# Fitting an antibody to a mixed-charge surface

A surface that mixes acids, arginines and exposed nonpolar groups poses an awkward chemical problem. A charge that suits one residue may repel its neighbour, and any polar group that is buried needs a partner to replace the water it loses. Our example is a membrane protein from Xanthomonadaceae, possibly just one domain of it, and the binder is an antibody Fv.

Target: MAVAEAESASAAPDAATEADYRQSVSKALAKTPGVIRGIWQTQLTLVIDRSGDDAQVWPRICKEVERYPSLRTVRIQLNPRPDHDEPVRWRQCRTF

Starting antibody: VH: EVKLVESGGDLVKPGGSLKLSCAASGFTLSSYGMSWVRQTPDKRLEWVATIISENDLKYYPDSVKGRFTISRDNAKNTLYLQIDSLKSEDTAIYFCARLMDRSGKPYWGQGTSVTVSS VL: DIVMTQSPATLSVTPGDRVSLSCRASQTVYRQLHWYQQKSHESPRLLIKFATKLASGIPSRFSGSGSGSDFTLSINSVEPEDVGVYYCQNTYNPQLTFGGGTKLEIK

Predicted complex (target, then binder):
Amino acid sequence: MAVAEAESASAAPDAATEADYRQSVSKALAKTPGVIRGIWQTQLTLVIDRSGDDAQVWPRICKEVERYPSLRTVRIQLNPRPDHDEPVRWRQCRTF
Amino acid sequence: EVKLVESGGDLVKPGGSLKLSCAASGFTLSSYGMSWVRQTPDKRLEWVATIISENDLKYYPDSVKGRFTISRDNAKNTLYLQIDSLKSEDTAIYFCARLMDRSGKPYWGQGTSVTVSS
Amino acid sequence: DIVMTQSPATLSVTPGDRVSLSCRASQTVYRQLHWYQQKSHESPRLLIKFATKLASGIPSRFSGSGSGSDFTLSINSVEPEDVGVYYCQNTYNPQLTFGGGTKLEIK
């Protein structure tokens, strides 16, 4: 199957390439309106500090994360806005 | 009125299985994060499973991962916990709980008792 | 996992005493820390949410302070009905871990 062959060559990039993708997402998020920063807590968990509300920032975060197919199912921790007492939220852009 | 009622607790032998149920009323279960918390005989509270409402993300502590499965049936407005390969340390009262929303109100059931002994 | 450590394990007091219960997290949980009270034969009841906010229906003698990793529950004048076990809970990550509890008892 073409997907299986592509998966062995393209769907599993080496560790250095994946690190570049994660770094690229963090850099883009730092420039994203309503987002303060995105920090990779692990290779599978992205922690977002933000100033905008959920409706404003969620589409913008997912636009950046979904640029890289290997990252689109990572778990995203959305921290509350500064000085707001509200729960942390945990989401994914894609669940596949 | 929000109400959570757990059931399915029993006396079982090590290696056995149980499926716990939590019937929810007064709210739509699929709209909230839900969790199972157990209280062991020494009165410690231990979180054992969470299901997050937006994506049905499921989380477990290492002590139960692979043995416990949280799930829900939205048509029955019921949360479940499947507990397999039971060990004596799983003996506890199991509570289901609705996660705190922006209003800050959590809800707990009264619990169902699971005893694992030979 | 985030470990929540409570001290002391047991606190024996006289009604009217001012008491403080400690909860420490193994890493910052910011203000995602909540306090529960559990009386005998009851489900846990929320006392304090987000470290410092009094939950609905809770007497004003209860208060919470702290942020980050070091938190305190205070009772400014203990009543006999305050006997029970007090738990802190982290909600910063989805593991939702609890402290080991502090048992409050009357001498």

Residues marked HC or LC belong to the heavy or light chain, and unmarked residues belong to the target. Numbering runs sequentially along each chain rather than following an antibody scheme. All structures and binding effects here are computed, and however believable, none has been measured.

At the start, the light chain meets the loop containing D85, E86 and P87. The heavy chain's CDR2 lies against R75 and the stretch from R89 to T95, and both chains touch W90. Each design modifies the running best and is compared with it.

## The acidic loop and the interface rim

The first design combines HC R102->Y with LC F50->H. HC R102 forms salt bridges with D54 and E86, despite sitting near R50, R81 and R89, while LC F50 rests on D85, E86 and P87. Computed binding goes down sharply, and no reliable pose emerges. Tyrosine cannot replace the charge pairing and histidine offers less nonpolar surface, so either could be responsible.

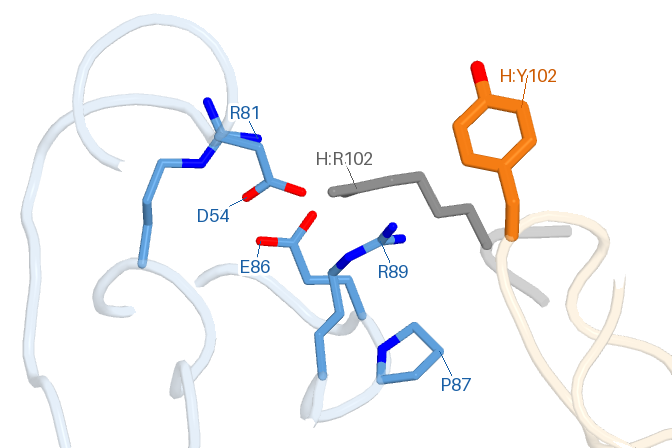
HC R102->Y laid onto the earlier pose near D54, E86 and R89, with the old side chain gray, the new one orange and target residues blue. In every panel, a dashed line is a polar contact in that particular model; only those that persist from model to model count as bonds in the text.

Next come HC Y32->H, at a position with no stable contact, and LC N93->T, at one that grazes W90. Computed binding goes up, making this the running best. Neither position changes its contacts, but HC E54 gains a salt bridge with R91, so the benefit may be indirect.

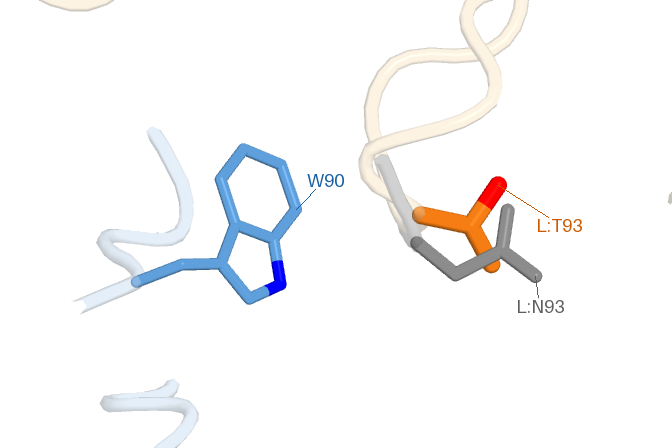
LC N93->T beside W90.

HC S31->D and HC P106->V replace two residues with no lasting hold on the target. Again computed binding goes up, and both are kept. The new side chains make no steady contact either, which leaves the gain unexplained.

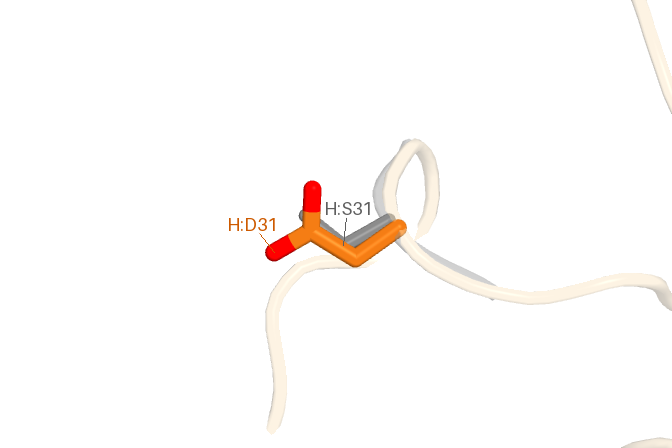
HC S31->D, with no target residue close enough to draw.

LC Y30->R is paired with LC T91->V. The tyrosine has no stable partner, and the threonine only brushes V88 and W90. With computed binding up, this becomes the running best. LC R30 now forms a salt bridge with D49, while LC V91 touches as lightly as its predecessor. The new charge pair is the likelier cause, although neither substitution is tested alone.

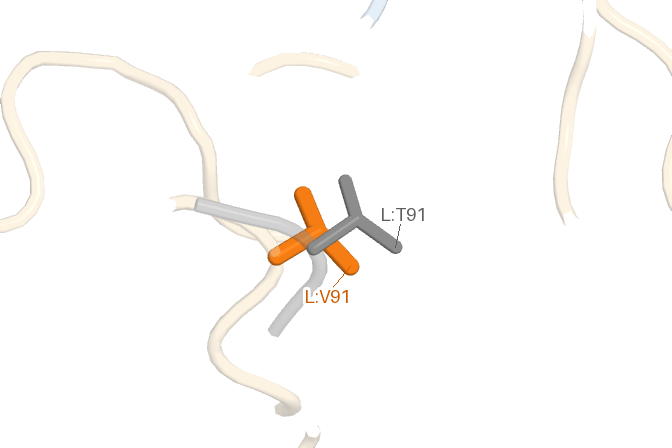
LC T91->V, with no target residue within drawing range.

## Around W90 and the light-chain loops

HC L99->D changes a residue without a steady contact, and LC P94->A changes one that lies against W90. The pair sends computed binding far down. Alanine still reaches W90, but HC D99 barely meets R89, and HC E54 loses its salt bridge to that arginine. A poorly paired acid or the loss of proline's rigidity could account for the cost.

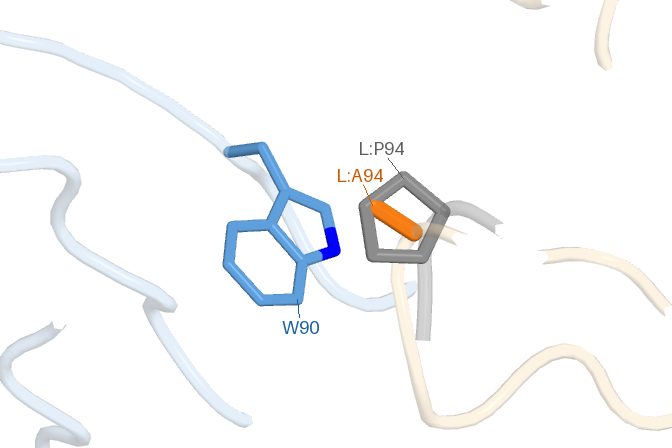
LC P94->A next to W90.

LC L96->K is tested alone, at a position that makes no consistent contact. Computed binding goes down. The lysine reaches W90, but HC M100 loses the contact it has by now made with P87. An added contact need not help, and this one probably brings a charge into surroundings better suited to leucine.

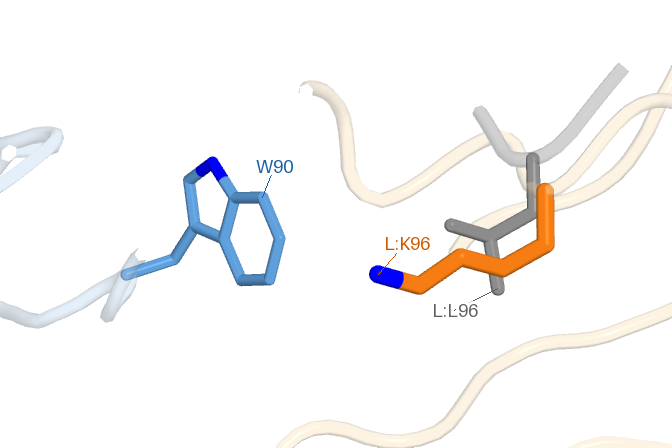
LC L96->K near W90.

Another design joins LC P94->A and LC L96->K, replacing the proline on W90 and the noncontacting leucine together. Computed binding drops steeply, and the antibody adopts a different pose. LC A94 now lies on P87, and LC K96 hydrogen-bonds to the D85 backbone. Since the lysine alone costs less, the proline may help hold the original arrangement.

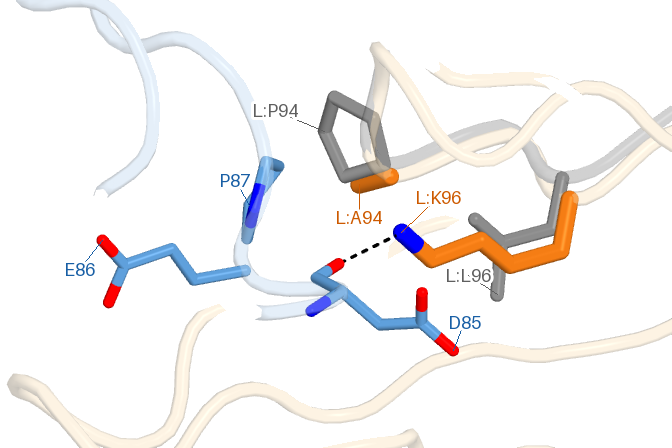
LC P94->A and LC L96->K near D85, E86 and P87, with the old binder laid onto the new pose.

LC R31->L and LC Q32->E alter neighbouring residues. The arginine pairs with D85, while the glutamine hydrogen-bonds to the E86 backbone and rests on V88. Computed binding goes down heavily, leaving no dependable pose. Removing a positive charge and adding a negative one beside an acidic loop plausibly turns attraction into repulsion.

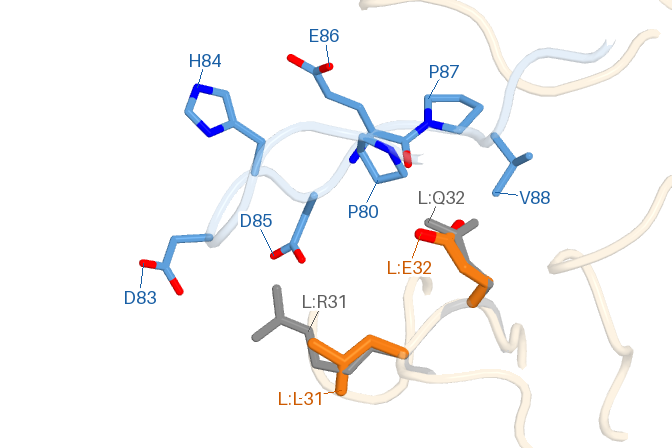
LC R31->L and LC Q32->E laid onto the earlier pose beside D83, D85, E86 and V88.

## Heavy-chain CDR2 and the contacts flanking it

HC S53->D places an acid where serine has no steady partner. Computed binding goes up, and the design takes over as the running best. HC D53 settles against R91, though without a salt bridge. HC E54 gives up R89 and R91 for a hydrogen bond to T95. HC N55 trades its bond to the Q92 backbone for bonds to the Q92 side chain and R94 backbone. The gain seems to come from refitting the loop as a whole.

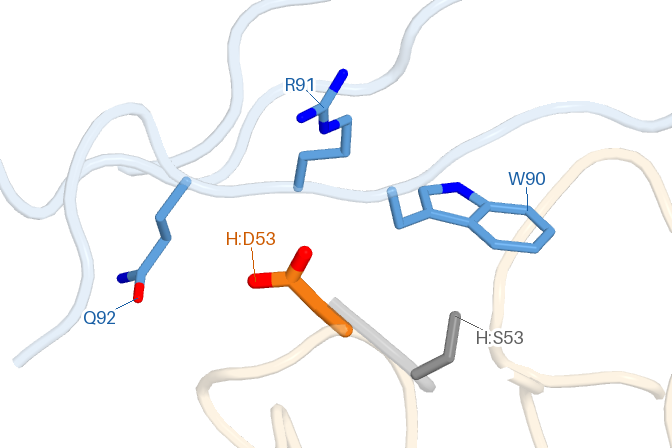
HC S53->D beside W90, R91 and Q92.

HC K58->D reverses the charge of a residue whose backbone hydrogen-bonds to R75. Computed binding holds about level, so the running best stays. The aspartate keeps that bond and adds a salt bridge to R75, but HC Y59 loses its own hydrogen bond to the same arginine. One interaction appears to pay for the other.

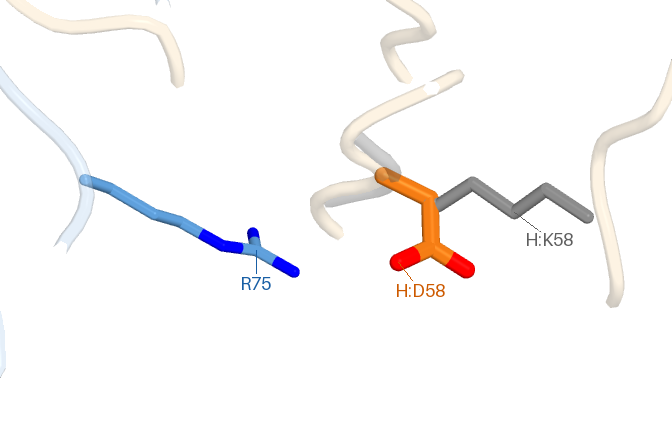
HC K58->D next to R75.

Across the interface, LC R31->S removes the partner of D85, and LC T93->Q lengthens a residue that skims Q77 and W90. Computed binding falls a long way, with no trustworthy pose. The missing salt bridge is a natural suspect, but the glutamine may contribute.

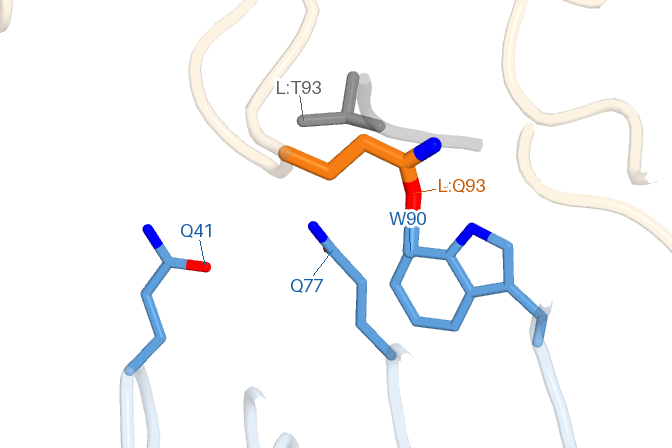
LC T93->Q near Q41, Q77 and W90.

HC D53->S undoes the substitution against R91, while LC R31->Y replaces the arginine paired with D85. Computed binding goes down. Neither new residue keeps a steady contact, and HC E54 and HC N55 return to earlier partners. The reversion alone is expected to cost something, so the tyrosine's share is unclear. A pose does survive here without LC R31.

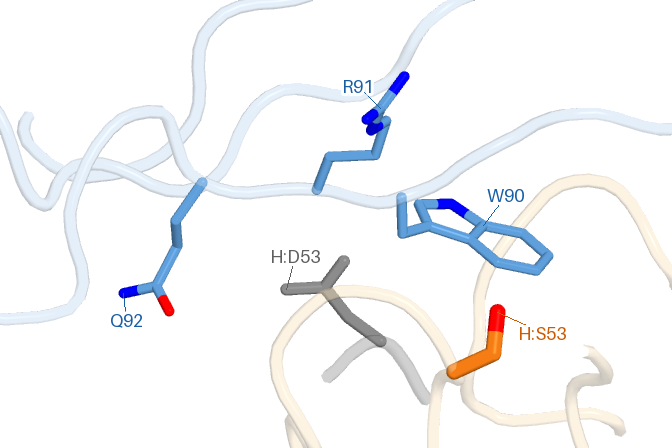
HC D53->S beside W90, R91 and Q92.

HC L99->F enlarges a side chain that now just reaches W90. The result is lower computed binding. Phenylalanine finds no stable contact, HC M100 moves from P87 to W90, and HC R102 comes close to the like-charged R89. HC L57 also loses R91, and HC K58 loses R75. The ring probably displaces its neighbours.

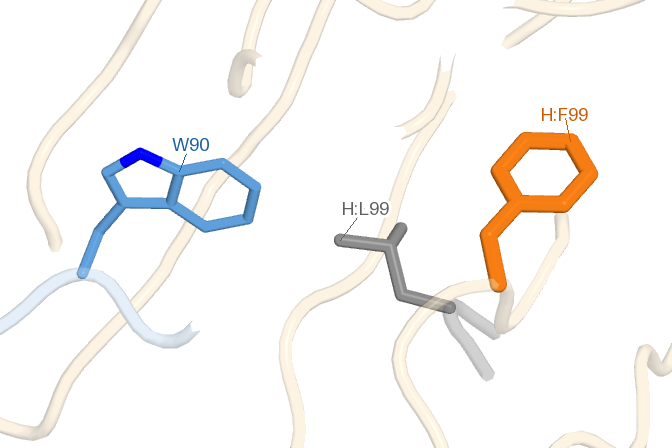
HC L99->F near W90.

## R75, W90 and the adjoining strands

HC Y59->H and LC P94->R change adjacent contacts: the tyrosine rests on R75 and hydrogen-bonds to it, and the proline rests on W90. Computed binding goes down by a wide margin. Histidine loses hold of R75, while LC R94 lies against both W90 and R75, bringing positive charges together. Several heavy-chain CDR2 contacts also disappear. Repulsion and lost packing are both credible causes.

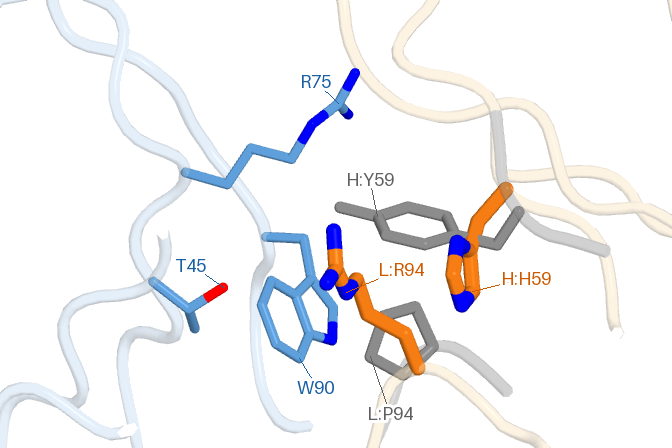
HC Y59->H and LC P94->R near T45, R75 and W90.

HC D53->S returns, now with HC N55->G. The aspartate touches R91, and the asparagine lies on T95 while hydrogen-bonding to Q92 and the backbones of R94 and F96. There is a large drop in computed binding. Serine makes no stable contact and glycine barely reaches Q92 and T95. HC E54 regains salt bridges with R89 and R91, but these apparently cannot make up for the asparagine's network.

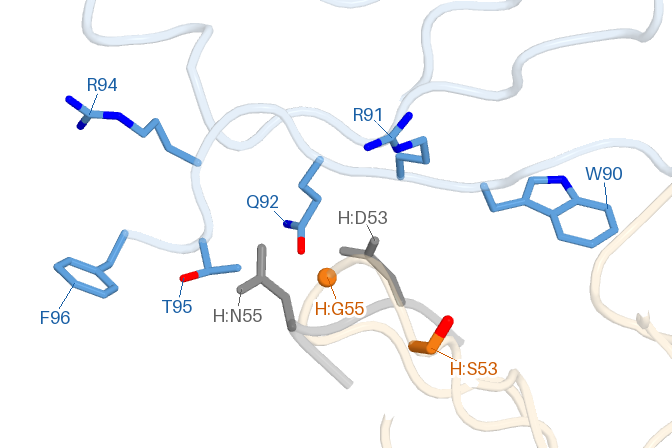
HC D53->S and HC N55->G beside R91, Q92, R94, T95 and F96.

HC D53->S with LC T93->N restores two starting residues, replacing the contact with R91 and the threonine that brushes Q77 and W90. Computed binding goes far down. HC E54 regains its R91 salt bridge, but the newer CDR2 hydrogen bonds vanish. LC N93 touches the target as lightly as threonine does. The loss exceeds the earlier gain from HC D53, which suggests that LC T93 matters for reasons its contacts do not show.

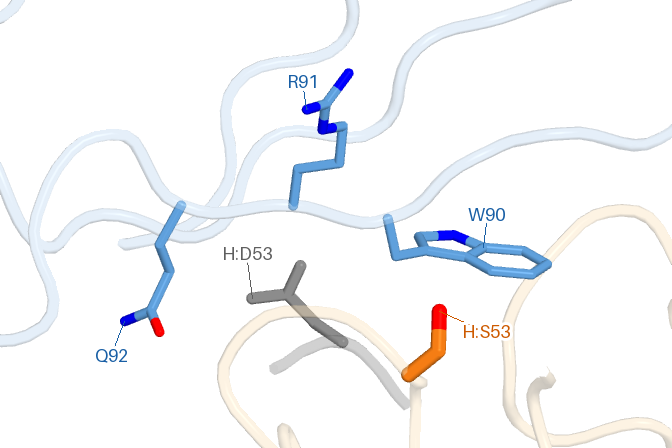
HC D53->S near W90, R91 and Q92.

HC I52->W and LC P94->L enlarge two residues that lie against W90. Computed binding goes down. Both still touch W90, and leucine also reaches R75, but HC D53 loses R91 and the hydrogen bonds from HC E54 to T95 and HC N55 to Q92 break. The added bulk may push CDR2 out of position.

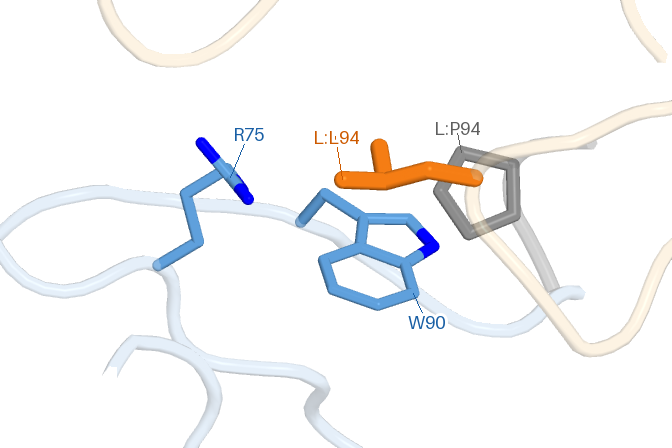
LC P94->L near R75 and W90.

LC F50->A and LC Y92->H shrink two aromatic residues. The phenylalanine covers D85 through P87, while the tyrosine bonds to Q77 through its backbone and both packs against and hydrogen-bonds to N79. Computed binding plunges, and no convincing pose remains. Lost surface contact is a likely reason, though the two effects cannot be separated.

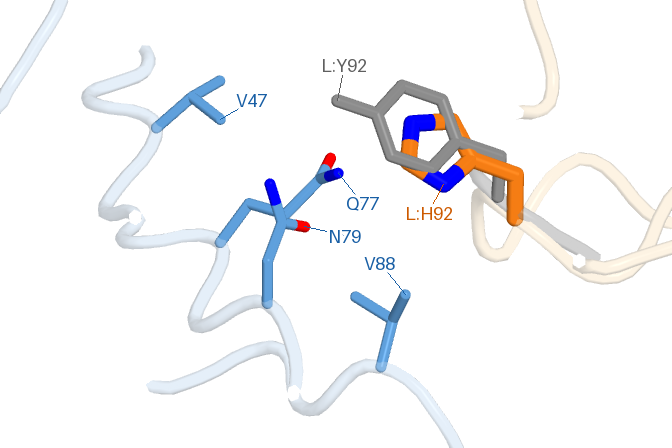
LC Y92->H laid onto the earlier pose near V47, Q77, N79 and V88.

## What the surface asks of a binder

The overall best is the design that introduces HC S53->D. It also carries HC S31->D, HC Y32->H, HC P106->V, LC Y30->R, LC T91->V and LC N93->T. Its computed binding is far above that of the start, and its interface is predicted with confidence.

Final antibody: VH: EVKLVESGGDLVKPGGSLKLSCAASGFTLSDHGMSWVRQTPDKRLEWVATIIDENDLKYYPDSVKGRFTISRDNAKNTLYLQIDSLKSEDTAIYFCARLMDRSGKVYWGQGTSVTVSS VL: DIVMTQSPATLSVTPGDRVSLSCRASQTVRRQLHWYQQKSHESPRLLIKFATKLASGIPSRFSGSGSGSDFTLSINSVEPEDVGVYYCQNVYTPQLTFGGGTKLEIK

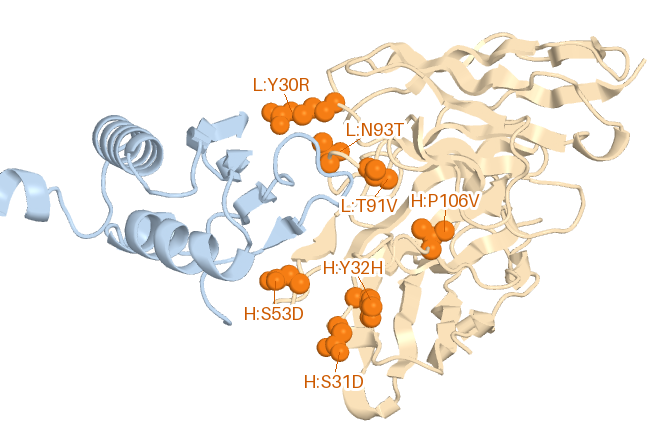
The final complex, with the target pale blue, the binder pale orange and side chains that differ from the start as orange spheres.

The predictions favor positive side chains facing the target's acids: HC R102 at D54 and E86, LC R31 at D85, and LC R30 at D49. Around these they favor an aromatic LC F50 on the acidic loop, a neutral hydrogen-bonding LC Q32, and tyrosines at LC Y92 and HC Y59 to meet N79 and R75. Most of these assignments rest on paired substitutions, so they remain inferences.

From R91 to F96, the preferred partners are the acidic and amide side chains of HC D53, HC E54 and HC N55. W90 appears best served by the modest nonpolar shapes of HC I52 and LC P94, with LC T93 nearby and leucines kept at HC L99 and LC L96.

The predictions argue against extra bulk or charge around W90, a positive side chain beside R75, and a negative one facing the acidic loop. A new contact seems to help only when it is worth more than the contacts it displaces.